User: What surface does my nanobody cover on its target, an ASCH domain-containing protein from Lactobacillaceae?

Target: MAEDKLAQLVVTGKKTATSSSLISYTYEEERMPVVNQYDVVLDGFDQPVAIIQYTKIEIMPIKEVSNLFASLEGEGDLSLSYWWYNVHKKIFTAELEAWGKQFSDELLIVCQTFKVVG

Starting nanobody: QVQLQESGGGLVQAGGSLRLSCTASGRTFSDYDMGWFRQAPGKDREFVAAIMSNGDTMDNAGSVKGRFTISRDNAKNTVYLQMNSLKPEDTAVYYCAALEYSRGQGMLRPLYWGQGTQVTVSS

Structure prediction before any mutation:
Amino acid sequence: MAEDKLAQLVVTGKKTATSSSLISYTYEEERMPVVNQYDVVLDGFDQPVAIIQYTKIEIMPIKEVSNLFASLEGEGDLSLSYWWYNVHKKIFTAELEAWGKQFSDELLIVCQTFKVVG
Amino acid sequence: QVQLQESGGGLVQAGGSLRLSCTASGRTFSDYDMGWFRQAPGKDREFVAAIMSNGDTMDNAGSVKGRFTISRDNAKNTVYLQMNSLKPEDTAVYYCAALEYSRGQGMLRPLYWGQGTQVTVSS
Repeated sequence: MAEDKLAQLVVTGKKTATSSSLISYTYEEERMPVVNQYDVVLDGFDQPVAIIQYTKIEIMPIKEVSNLFASLEGEGDLSLSYWWYNVHKKIFTAELEAWGKQFSDELLIVCQTFKVVG
Repeated sequence: QVQLQESGGGLVQAGGSLRLSCTASGRTFSDYDMGWFRQAPGKDREFVAAIMSNGDTMDNAGSVKGRFTISRDNAKNTVYLQMNSLKPEDTAVYYCAALEYSRGQGMLRPLYWGQGTQVTVSS
């Protein structure tokens, strides 16, 4: 499952960042994480596989996401092109369409950097 | 919002047992997933165990390997950690936390923490 692959990337240290649309926190009624907060990472079977601690939280338009941040997400060839065209544009477009919204390259993204602590 | 109070910590000999309790005040205890974490001196906080609102449990099999059992009593707004076969390396401050599942990211997020209770295991 995609969730298992992402969790394994965190466990192995290949993934030290994740992203979400800012608007998703409103539609999902979730709190945005803050620096120094802990999260328990679950795999695709809801088993705890790691604890992370957020080291940086930045909000920016998706068009401004850097090559460095994209590489920290640990997916594919680690390129911004893979991050943008193969993964995140598709995910955010589908998410926004479910809420009756259109994708825009001005979409605000919450960029979350973390370290594995346990 | 929930407030958490741990109890049951103390000094115990290696091989012994302790039961920690965490009582929640507030109106939504049964809606929260609950967890235990610990922090030994000079180390980062470590996940110990969680019990979901539906009763499913998880533990840190690498460090506790079936020695600890988490349970909950929603009528008493209390979560328990039964710790058996204690070892000196289990010495830590144990924290109770109320957790929330982050749907978008597949995470259990500690929202509220107790103040902690000291467990000391002597050799």

Advisor: It covers strands bearing target Y38, D39, V40, L42 and I51, and the neighbouring stretch from E28 to P33, mainly using its framework and CDR3. Numbering runs sequentially along each chain, without an antibody scheme. All structures and binding effects here are computed, not measured.

User: Explain what L108K/P110L does to binding.

Advisor: It greatly impairs predicted binding, so the starting design stays. Binder L108 originally rests against target V40 and L42, and binder P110 against target Y38. The variant has no reliable pose, and neither replacement can be singled out here.

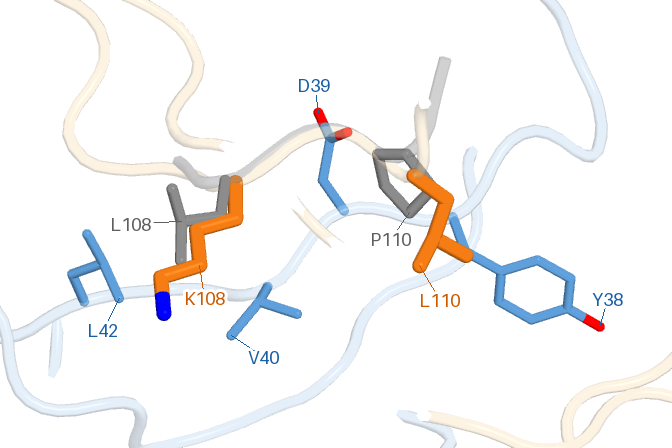
L108K/P110L near target Y38, V40 and L42, with old side chains gray, new ones orange and target residues blue. Dashes in these pictures mark polar contacts in a single prediction; the text goes by what most predictions agree on, which may be fewer bonds.

User: Is it correct to say that Q105R outperforms the starting design?

Advisor: Yes, it is predicted to, and it becomes the best design so far. This CDR3 glutamine only grazes the target. Arginine hydrogen-bonds to target S20 and S24, lies against Y25 and forms salt bridges with E28 and E30. Its length and positive charge appear to suit this acidic patch.

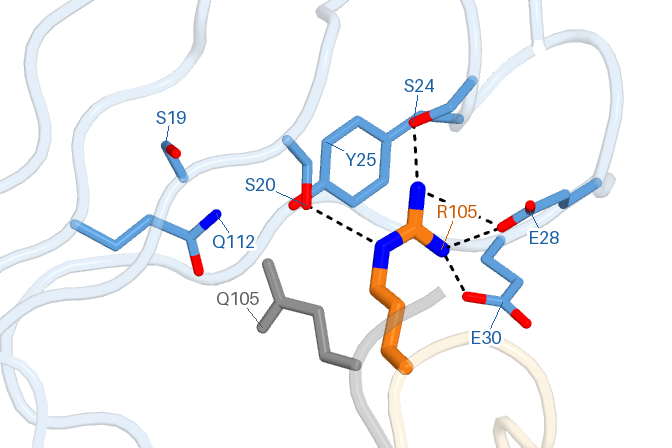
Q105R with target S20, S24, Y25, E28 and E30.

User: How does R109L look for binding?

Advisor: Poor; modelled binding deteriorates sharply, so arginine stays. It forms a salt bridge with target D39, hydrogen-bonds to the R31 backbone and touches P33 and Q37. Leucine's side chain can make neither polar contact, and no dependable pose emerges.

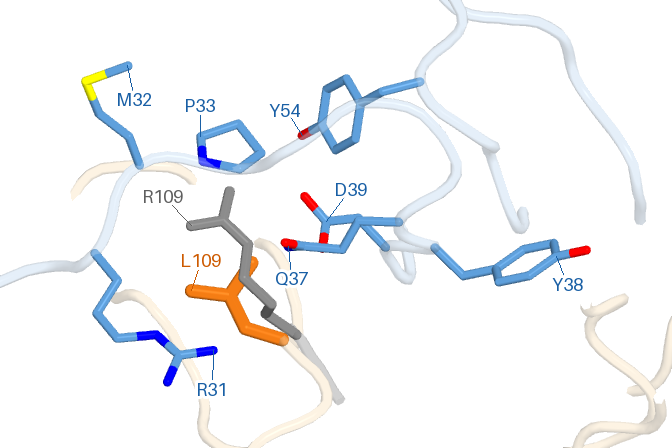
R109L with target R31, P33, Q37 and D39.

User: Predict the direction in which M58I/L111Y shifts affinity.

Advisor: Downward; predicted affinity drops steeply, and both are discarded. In CDR2, methionine touches target L42 and P48, whereas isoleucine lies along P48 to I51. Binder position 111 loses most of its contact with target R31. The nanobody shifts, giving up framework contacts with target V40 and V117, and either replacement could be responsible.

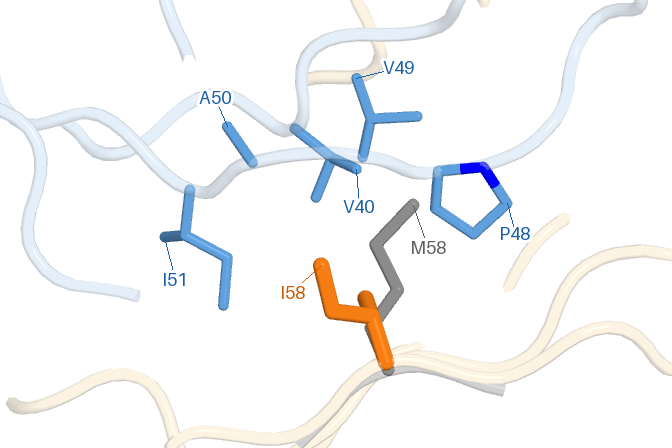
M58I near target P48 to I51, with the old binder laid onto the new pose.

User: Could E100Q/M107V weaken the interaction?

Advisor: Unlikely; it is expected to strengthen it, and both carry forward. Binder E100 hardly engages, while glutamine hydrogen-bonds to the backbone of target E29 and R31 and leans on E30. Binder V107 touches target D39 and V40, where methionine meets D39, V41 and I52. Removing a negative charge beside target glutamates may help, though the two effects cannot be separated.

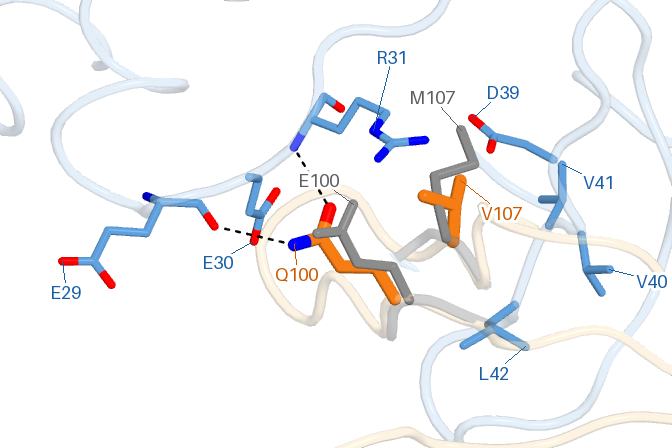
E100Q/M107V with target E29 to R31 and D39 to L42.

User: Explain what Y101R does to binding.

Advisor: It leaves predicted binding about unchanged, so tyrosine stays. Tyrosine touches target L42 and hydrogen-bonds to D46. Arginine makes a salt bridge with D46 but leaves L42, plausibly an even trade.

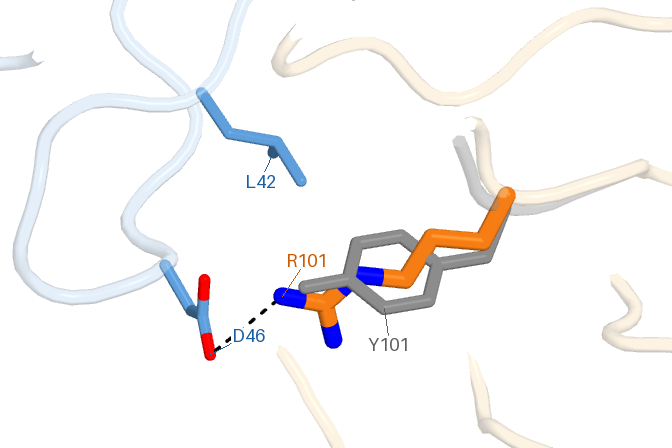
Y101R with target L42 and D46.

User: Does R105T outperform the best design so far?

Advisor: No, it is predicted to underperform and is dropped. Threonine makes no lasting contact, losing the hydrogen bonds to target S20, S24 and Y25 and both salt bridges. Being short and neutral, it probably cannot span this patch.

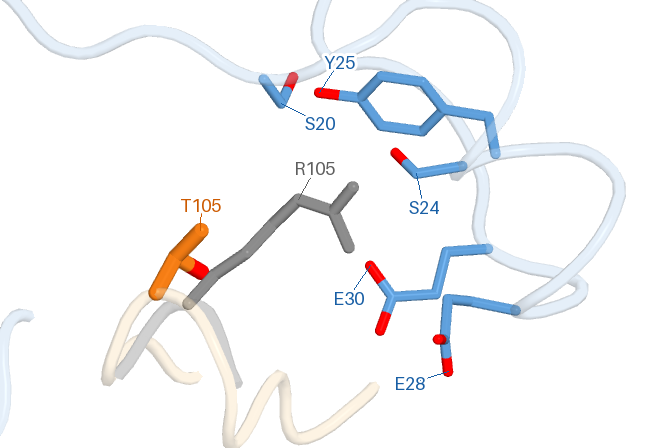
R105T with target S20, S24, Y25, E28 and E30.

User: How does Y101S/V107N look?

Advisor: Poor; computed binding deteriorates greatly, and neither is kept. Tyrosine contacts target L42 and D46, and valine contacts target D39 and V40. Both replacements remove nonpolar surface, but without a trustworthy pose the cause remains uncertain.

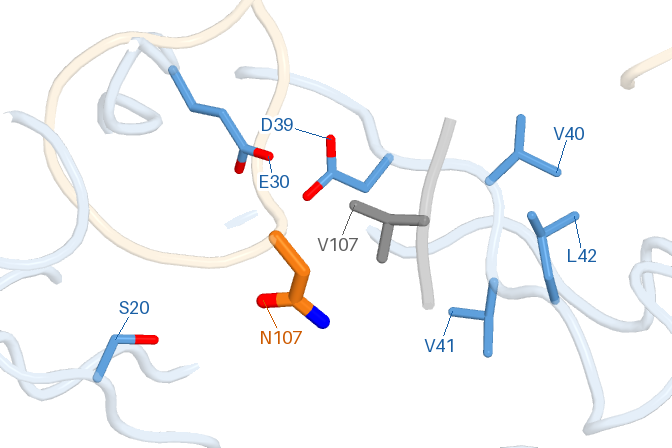
V107N near target D39 to L42, with the variant laid onto the earlier design's pose.

User: Which way does Q100N shift affinity?

Advisor: Downward; predicted affinity drops, so glutamine stays. Asparagine has the same amide on a chain one carbon shorter, and makes no stable contact. It apparently cannot reach the backbone of target E29 and R31.

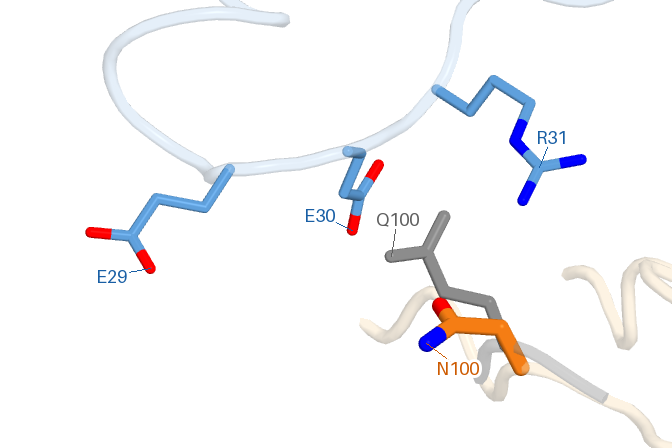
Q100N with target E29, E30 and R31.

User: Could R109V weaken the interaction?

Advisor: Unlikely in this design; modelled binding stays similar, and arginine is retained. Valine only brushes target Q37 and D39, the salt bridge disappears, and binder Q100 loses its hydrogen bonds to the target backbone. The contacts do not explain why this costs so little, especially given leucine's result.

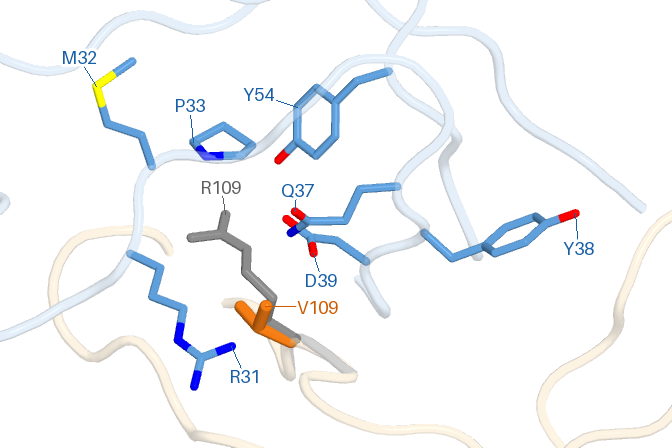
R109V with target R31, P33, Q37 and D39.

User: Explain what L108K does on its own.

Advisor: It severely impairs predicted binding and is rejected. Lysine keeps the backbone hydrogen bond to target V40 and still touches L42, but loses leucine's packing against V40. The pose moves, and binder F37 also leaves target V40. A charge seems ill suited to this hydrophobic patch, which could also account for the L108K/P110L result.

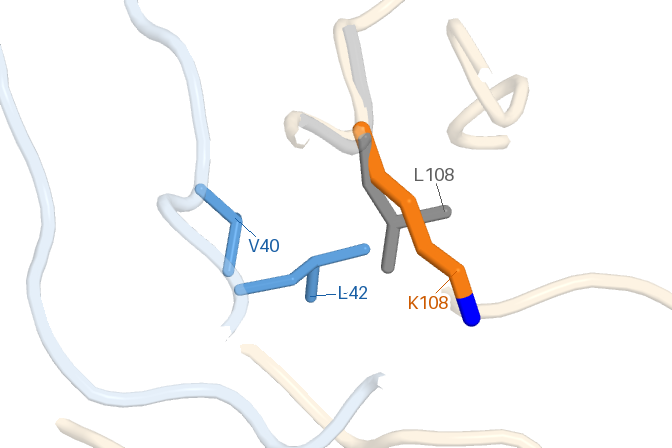
L108K with target V40 and L42.

User: Is it correct to say that G104S outperforms the best design so far?

Advisor: Yes, the prediction favors it, and it carries forward. Glycine has no persistent target contact, whereas serine hydrogen-bonds to target E28. A small hydroxyl group probably adds a hold on the acidic patch without crowding its neighbours.

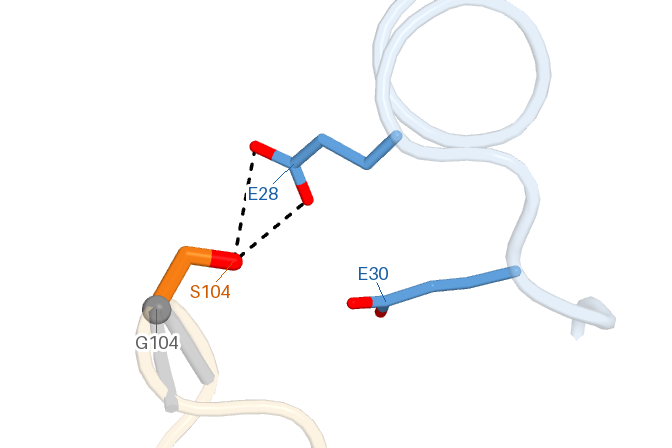
G104S with target E28 and E30.

User: How does S104R/L108V look?

Advisor: Poor; predicted binding deteriorates, and both are set aside. Arginine trades serine's hydrogen bond for salt bridges with target E28 and E95 and contact with W99, while binder R105 loses its own bridge to target E28. Valine holds on to target V40, but both it and binder M58 lose target L42. Competing arginines or thinner packing could each be the cause.

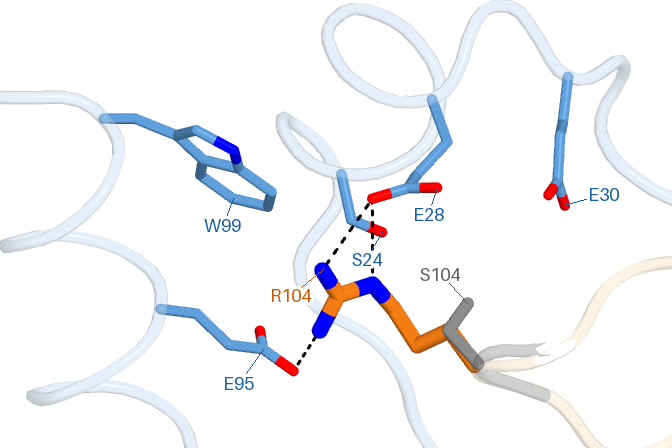
S104R with target E28, E95 and W99.

User: Predict the direction in which S102K shifts affinity.

Advisor: Downward; affinity is expected to drop, so serine stays. It hydrogen-bonds to target E30, whereas lysine merely rests there. Binder R109 gains a salt bridge to that glutamate, but binder Q100 loses its contacts with target E29 to R31. The longer side chain may disturb this network despite its complementary charge.

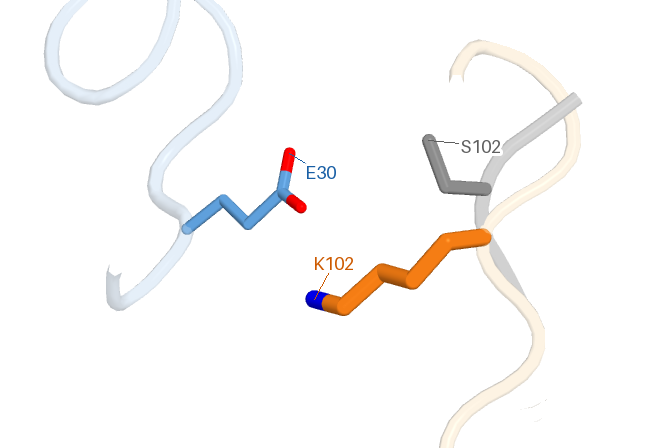
S102K with target E30.

User: Could R105Y weaken the interaction?

Advisor: Yes, it is predicted to, so arginine remains. Tyrosine hydrogen-bonds to target S24 and lies against Y25 and E30, but lacks the salt bridges and the hydrogen bonds to S20 and Y25. Taken with glutamine and threonine, this suggests that the position benefits from charge as well as reach.

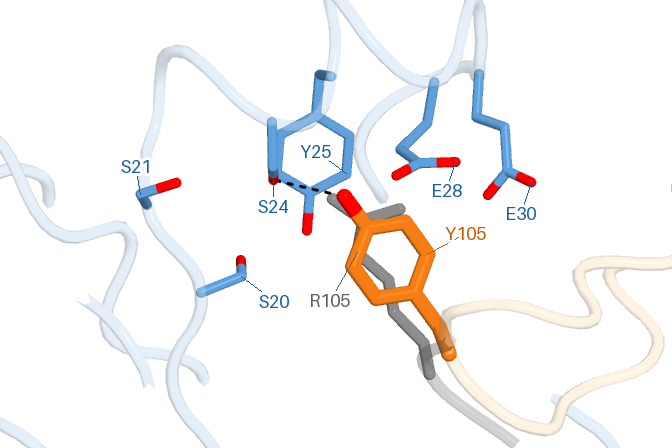
R105Y with target S20, S24, Y25, E28 and E30.

User: Explain what R109V does now that the binder carries S104.

Advisor: Here it impairs predicted binding and is not adopted. Valine again loses arginine's bonds to target R31 and D39. This time the pose shifts: despite new contacts from binder R103 and S104, binder F47 and M58 leave target V40 and L42, respectively. Tolerance of a replacement seems to depend on the rest of the loop.

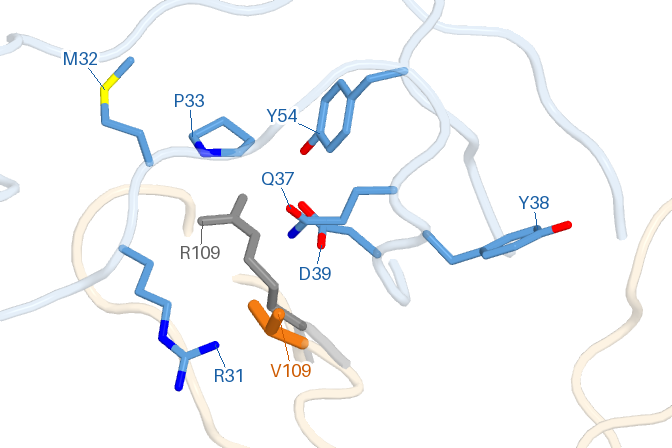
R109V with target R31, P33, Q37 and D39.

User: Which design is best overall?

Advisor: The one carrying E100Q/G104S/Q105R/M107V, which is predicted to bind far better than the start and has a confidently modelled interface.

Its sequence: QVQLQESGGGLVQAGGSLRLSCTASGRTFSDYDMGWFRQAPGKDREFVAAIMSNGDTMDNAGSVKGRFTISRDNAKNTVYLQMNSLKPEDTAVYYCAALQYSRSRGVLRPLYWGQGTQVTVSS

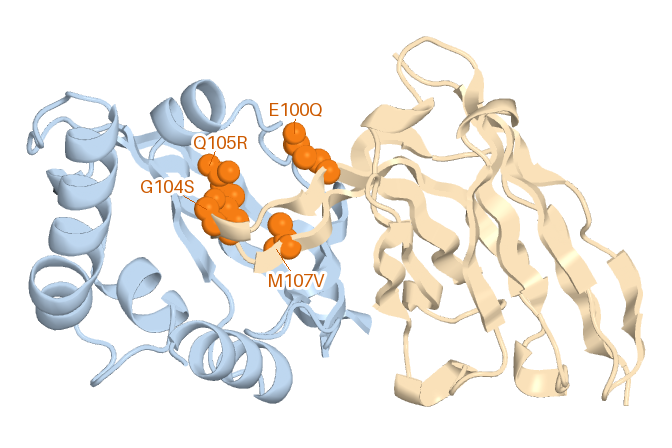
The final complex, with the target pale blue, the binder pale orange and side chains changed from the start as orange spheres.

User: What does this target want from a binder?

Advisor: The predictions favor hydrophobic cover for target V40, L42, P48 and I51, supplied by binder F37, F47, M58, Y101 and L108, while binder G106 and L108 pair backbone to backbone with the target strand. Around target E28 to R31, they favor hydrogen-bond donors of suitable length on the binder: glutamine at 100, small serines at 102 and 104, and a long, positive arginine at 105. Arginine at binder 109, facing target D39, is the most dependable choice tried there.

They disfavor lysine at binder 108 or 102, a shorter amide at 100, and neutral replacements at 105. Added positive charge is not enough in itself, and appears to help where it reaches acidic partners while leaving neighbouring contacts intact.